Client: The site that interests me has a glutamate set among alanines on a helical surface of a Dabb family protein from Enterobacterales.

The target sequence is: MRYIQEYCNTATYFLSYLGRIRFQEPCMIRHILLLKFTSDIKEQQLAAIKEAFIFIQHQIKGIFSVEWGNNISSENKNKGFTHAVTITFYDHKTLSNYLSHPAHNKLKELILDSVEDIIVFDYEVA

My starting nanobody is: QVQLQESGGGLVQPGGSLRLSCIASGRTSSLLTMGWFRQVPGKERTFVSGIILLYDFTYYVNSVKGRFTISRDRAKNTVYLQMNSLKPEDTAVYYCAARESVDGPYYWGQGTQVTVSS

Consultant: That is target Glu51, numbering each chain sequentially rather than by an antibody scheme. At the start, binder Arg99 forms a salt bridge with it and binder Tyr59 a hydrogen bond, while much of CDR2 lies against the surrounding helices. All structures and outcomes here come from computation, not measurement.

Client: What happens with Phe57 to Tyr, in CDR2?

Consultant: Predicted affinity rises sharply, and this variant becomes the parent sequence. The ring still rests on target Ala52, Lys106 and Leu110, and the backbone of binder Thr58 gains a hydrogen bond to Lys106. The added hydroxyl has no evident partner, so it may act by adjusting how the loop sits.

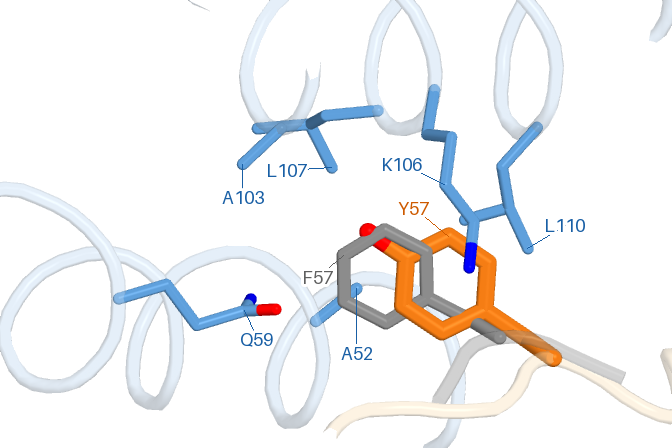
Binder Phe57 to Tyr near target Ala52, Lys106 and Leu110, with the old side chain gray, the new one orange and target residues blue. Throughout, dashed lines are the polar contacts of just the one model drawn; the description keeps to bonds found in a majority of the models.

Client: And Arg99 to Tyr, in CDR3?

Consultant: That is expected to be a much weaker binder, so Arg99 stays. Tyrosine cannot reproduce the salt bridge to target Glu51, which may be why the nanobody no longer settles into a reliable position.

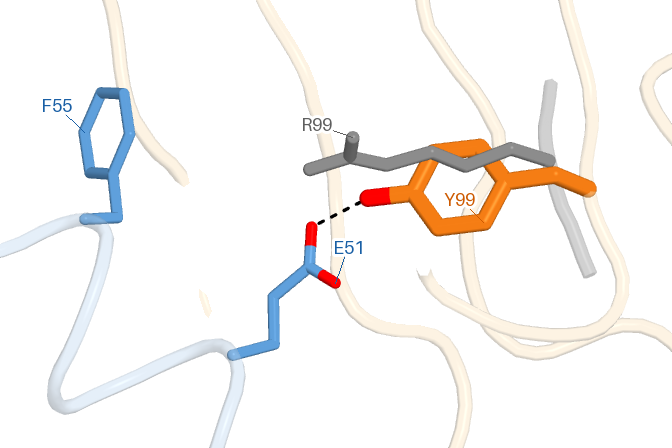
Binder Arg99 to Tyr, with target Glu51 and Phe55.

Client: How about Thr58 to Tyr together with Arg99 to Asn?

Consultant: The pair is predicted to destabilize the complex greatly, and neither is kept. Position 58 gives up its backbone hydrogen bond to target Lys106, Asn99 only grazes Glu51, and binder Tyr59 loses its bond to that glutamate. The missing charge is a plausible cause, but either replacement could contribute.

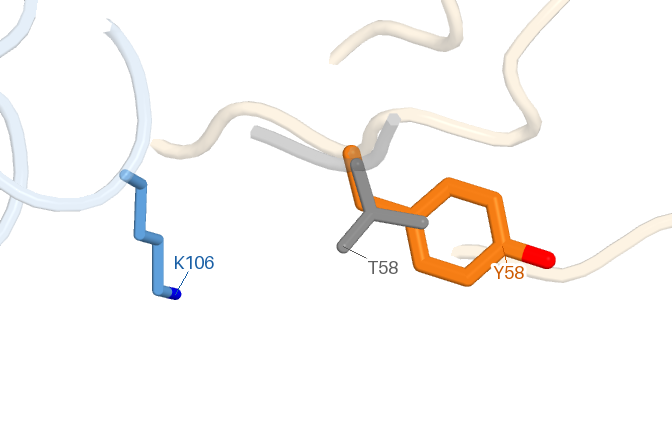
Binder Thr58 to Tyr, with target Lys106.

Client: What about Tyr55 to Leu with Tyr57 to Arg, both in CDR2?

Consultant: The modelled interaction gets far weaker, and the parent sequence stands. The tyrosines cover target Ala48, Ala52, Lys106 and Leu110; without them, no dependable arrangement emerges. Arginine may be unwelcome beside a lysine and nonpolar side chains, though this variant cannot separate that from the change at 55.

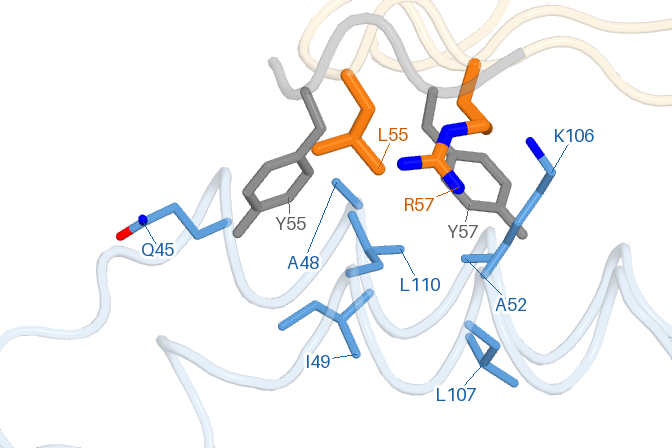
Binder Tyr55 to Leu and Tyr57 to Arg, with target Ala48, Ala52, Lys106 and Leu110.

Client: What does Val102 to Asp do in CDR3?

Consultant: Predicted affinity falls, so valine remains. Valine touches target Lys50 and Glu51, whereas aspartate forms a salt bridge with Lys50 but leaves Glu51. Binder Leu54 also loses target Gln44, and the Thr58 backbone bond to Lys106 disappears. An acid so near Glu51 may cost more than its salt bridge returns.

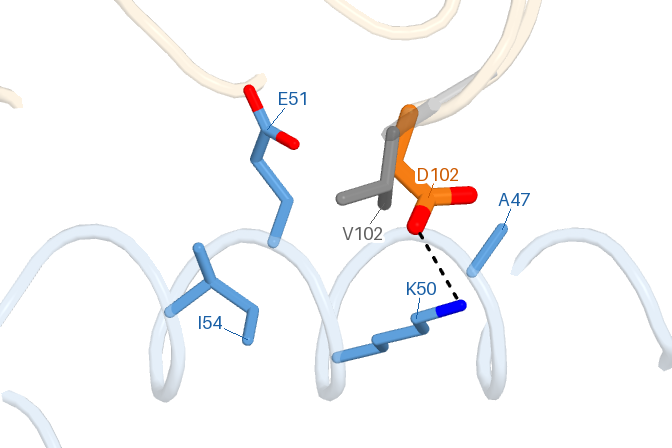
Binder Val102 to Asp, with target Lys50 and Glu51.

Client: And Leu54 to Asn plus Tyr59 to Leu, in CDR2?

Consultant: This variant is expected to be a weaker binder and is set aside. Asn54 hydrogen-bonds to target Gln44 but abandons leucine's contacts with Gln45 and Ala48. Leu59 still meets target Phe55 and Gln59, yet has no hydroxyl for Glu51. Binder Thr33 picks up a bond to Glu51, apparently without making up the difference.

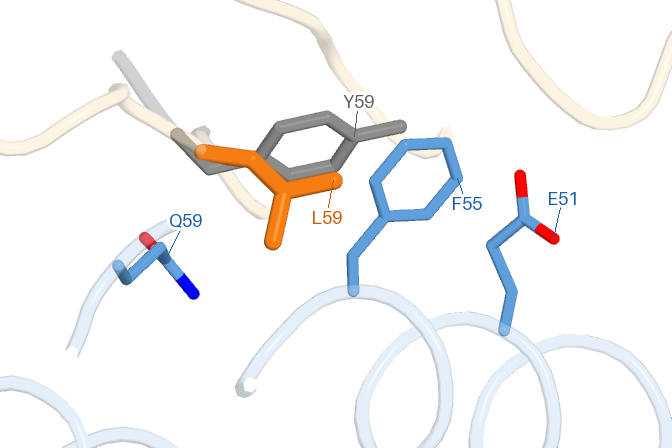
Binder Tyr59 to Leu, with target Glu51, Phe55 and Gln59.

Client: What if Tyr55 to Leu is made alone?

Consultant: It is predicted to destabilize the complex, so Tyr55 stays. Leucine keeps target Ala48 but no longer reaches Leu110, suggesting that the longer ring is needed to span them. Hydrogen bonds appear from binder Ser29 to target Gln44 and from Tyr57 to the backbone of target Ala103, but Thr58 loses its bond to Lys106.

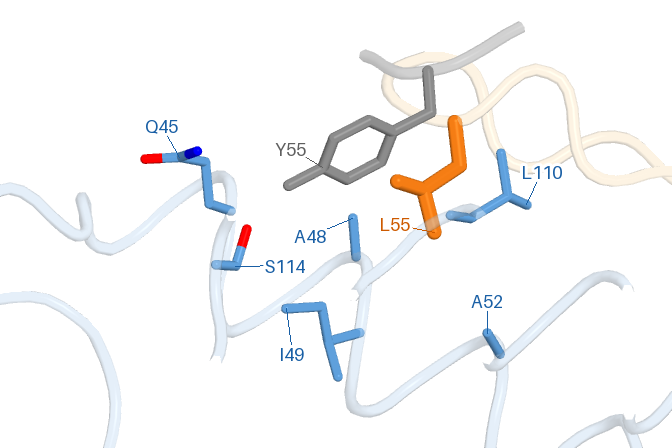
Binder Tyr55 to Leu, with target Ala48 and Leu110.

Client: And Leu54 to Ser?

Consultant: The modelled interaction gets weaker, and leucine is retained. Of target Gln44, Gln45 and Ala48, serine touches only Gln44. Asparagine shows the same retreat, so this spot seems to suit a larger nonpolar side chain lying along the helix.

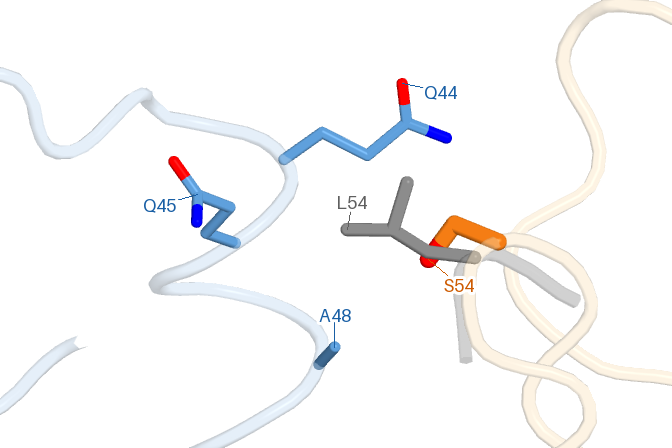
Binder Leu54 to Ser, with target Gln44, Gln45 and Ala48.

Client: How does Arg99 to Ser fare?

Consultant: Predicted affinity falls steeply, leaving the parent sequence unchanged. The salt bridge to target Glu51 is gone, and the binder's placement becomes uncertain. Since both bulky tyrosine and small serine do this, I infer that arginine's positive charge and reach are what matter.

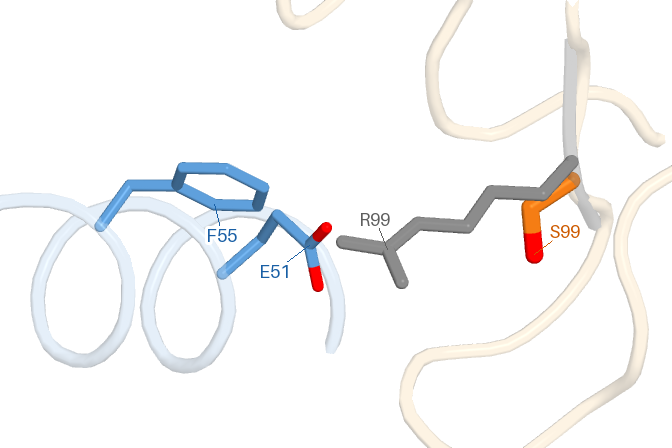
Binder Arg99 to Ser, with target Glu51 and Phe55.

Client: What about Tyr57 to His?

Consultant: We keep tyrosine, because histidine is expected to give a far weaker binder. It still touches target Lys106 and Leu110 but loses Ala52, and binder Tyr59 lets go of Glu51. The smaller, more polar ring probably fills this space less well.

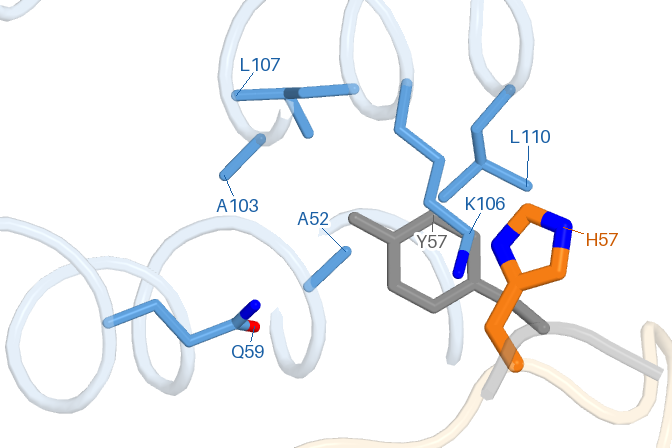
Binder Tyr57 to His, with target Ala52, Lys106 and Leu110.

Client: And Val102 to Pro with Asp103 to Glu, in CDR3?

Consultant: Together they are predicted to stabilize the complex, and both enter the parent sequence. Pro102 adds target Ala47 to valine's contacts with Lys50 and Glu51. Glu103 preserves aspartate's salt bridge to Lys50 and also lies against that lysine. Binder Thr33 gains a hydrogen bond to Glu51 as Tyr59 loses its own, and Leu54 slips off Ala48. Proline may stiffen the loop and glutamate may reach more comfortably, but their shares cannot be separated.

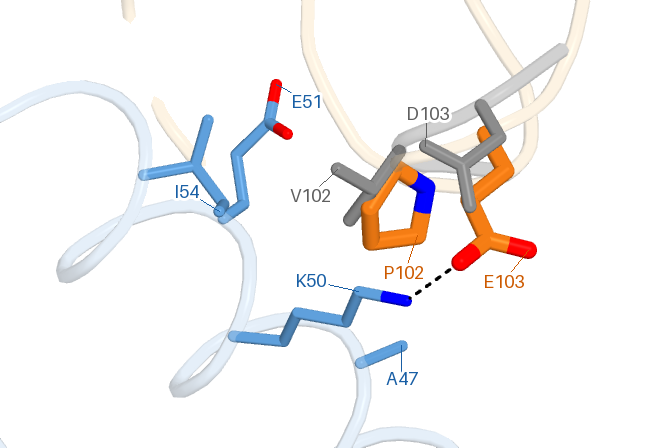
Binder Val102 to Pro and Asp103 to Glu, with target Ala47, Lys50 and Glu51.

Client: What comes of Ser101 to Gly, next door?

Consultant: Predicted affinity falls, and serine stays. Neither residue makes lasting contact with the target, so the effect looks indirect. Binder Thr33 loses its bond to Glu51 and Tyr57 loses touch with target Leu107, perhaps because glycine loosens CDR3.

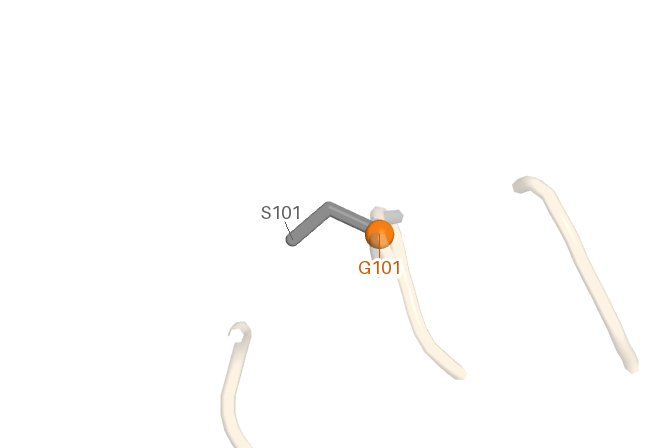
Binder Ser101 to Gly, with no target residue close enough to be drawn.

Client: And Pro102 to Gln with Glu103 to Gln?

Consultant: The modelled interaction gets much weaker, so neither carries forward. Gln102 hydrogen-bonds to target Glu51 but gives up Ala47, and neutral Gln103 loses both the salt bridge and the packing with Lys50. Binder Thr33's bond to Glu51 also goes. Losing the charge, proline's rigidity or both could account for this.

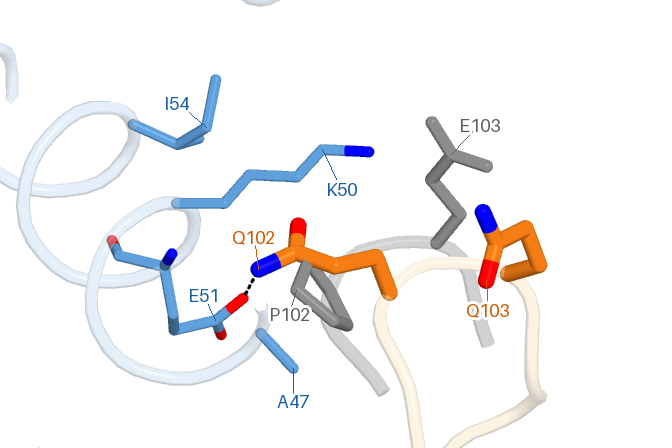
Binder Pro102 to Gln and Glu103 to Gln, with target Ala47, Lys50 and Glu51.

Client: How about Thr33 to Tyr in CDR1, along with Tyr55 to Phe?

Consultant: That combination is predicted to destabilize the complex severely and is dropped. Tyr33 trades threonine's hydrogen bond and packing with Glu51 for contact with target Phe55. The binder's new Phe55 still covers Ala48 and Leu110. That makes bulk at 33 the likelier cause, although the missing hydroxyl at 55 could matter too.

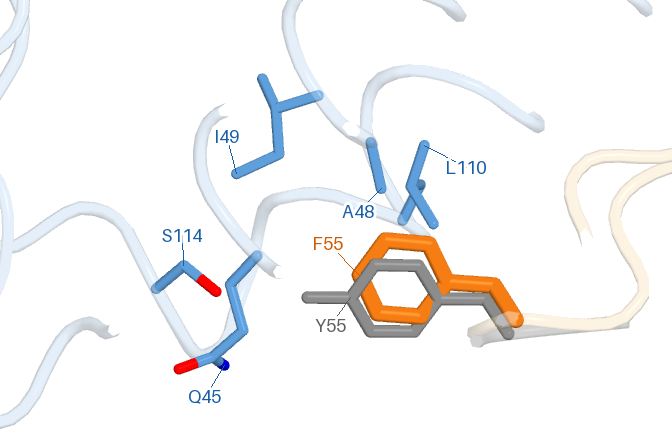
Binder Tyr55 to Phe, with target Gln45, Ala48 and Leu110.

Client: What about Thr33 to Ser?

Consultant: Predicted affinity rises markedly, making this the parent sequence. Serine keeps the hydrogen bond to target Glu51 without threonine's packing against it. Binder Tyr59 regains its bond to Glu51, and framework Asn62 forms a backbone-to-backbone bond with target His58. Removing the methyl group may leave room for both hydroxyls to engage the glutamate.

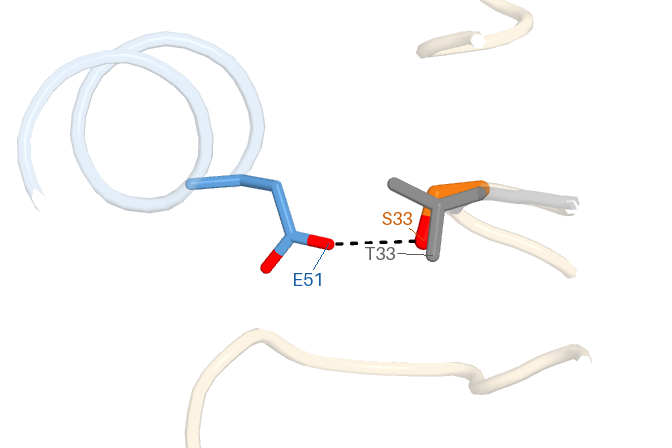
Binder Thr33 to Ser, with target Glu51.

Client: And Tyr59 to Phe?

Consultant: The result is expected to be a weaker binder, so tyrosine stays. Phenylalanine keeps target Phe55 and moves from Gln59 toward Ala52 and Ile56, but cannot hydrogen-bond to Glu51. Bonds from binder Tyr55 to Gln45, Thr58 to Lys106 and Asn62 to His58 vanish too. The hydroxyl seems to help hold this stretch in register.

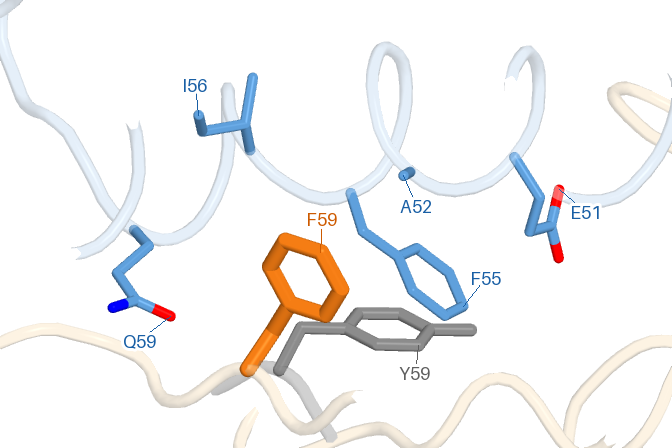
Binder Tyr59 to Phe, with target Glu51, Ala52, Phe55, Ile56 and Gln59.

Client: Which design comes out best overall?

Consultant: The one carrying Thr33 to Ser, Phe57 to Tyr, Val102 to Pro and Asp103 to Glu. It is expected to be a much stronger binder than the starting nanobody, and its interface is modelled with confidence.

Its sequence is: QVQLQESGGGLVQPGGSLRLSCIASGRTSSLLSMGWFRQVPGKERTFVSGIILLYDYTYYVNSVKGRFTISRDRAKNTVYLQMNSLKPEDTAVYYCAARESPEGPYYWGQGTQVTVSS

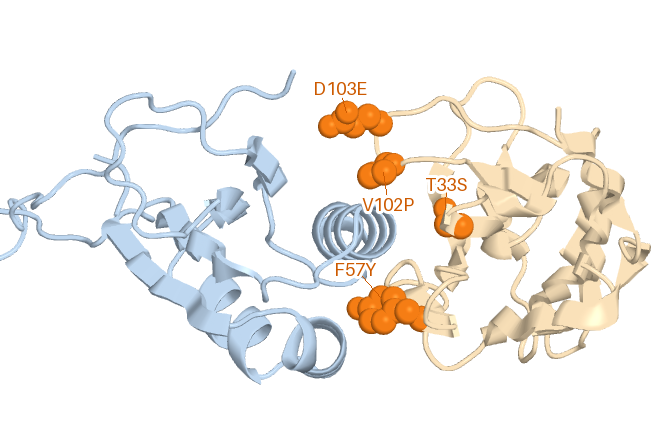
The whole final complex, with the target pale blue, the binder pale orange and side chains that differ from the start as orange spheres.

Client: So what does this target want from a binder?

Consultant: The predictions favor surrounding target Glu51 with an arginine at binder position 99, a small hydroxyl side chain at 33 and a tyrosine at 59. In CDR2, they favor leucine at 54 against Gln44 and Gln45, tyrosine at 55 spanning Ala48 and Leu110, and tyrosine at 57 over Ala52, Lys106, Leu107 and Leu110, with Thr58 bonding to Lys106. In CDR3, they favor proline at 102 against Ala47, paired with glutamate at 103 for Lys50.

They disfavor neutral residues at 99, smaller side chains at 54, 55 and 57, removing the hydroxyl at 59, glycine at 101 and aspartate at 102. Bulk at 33 and a neutral 103 also look unfavorable, though each appears only alongside another replacement.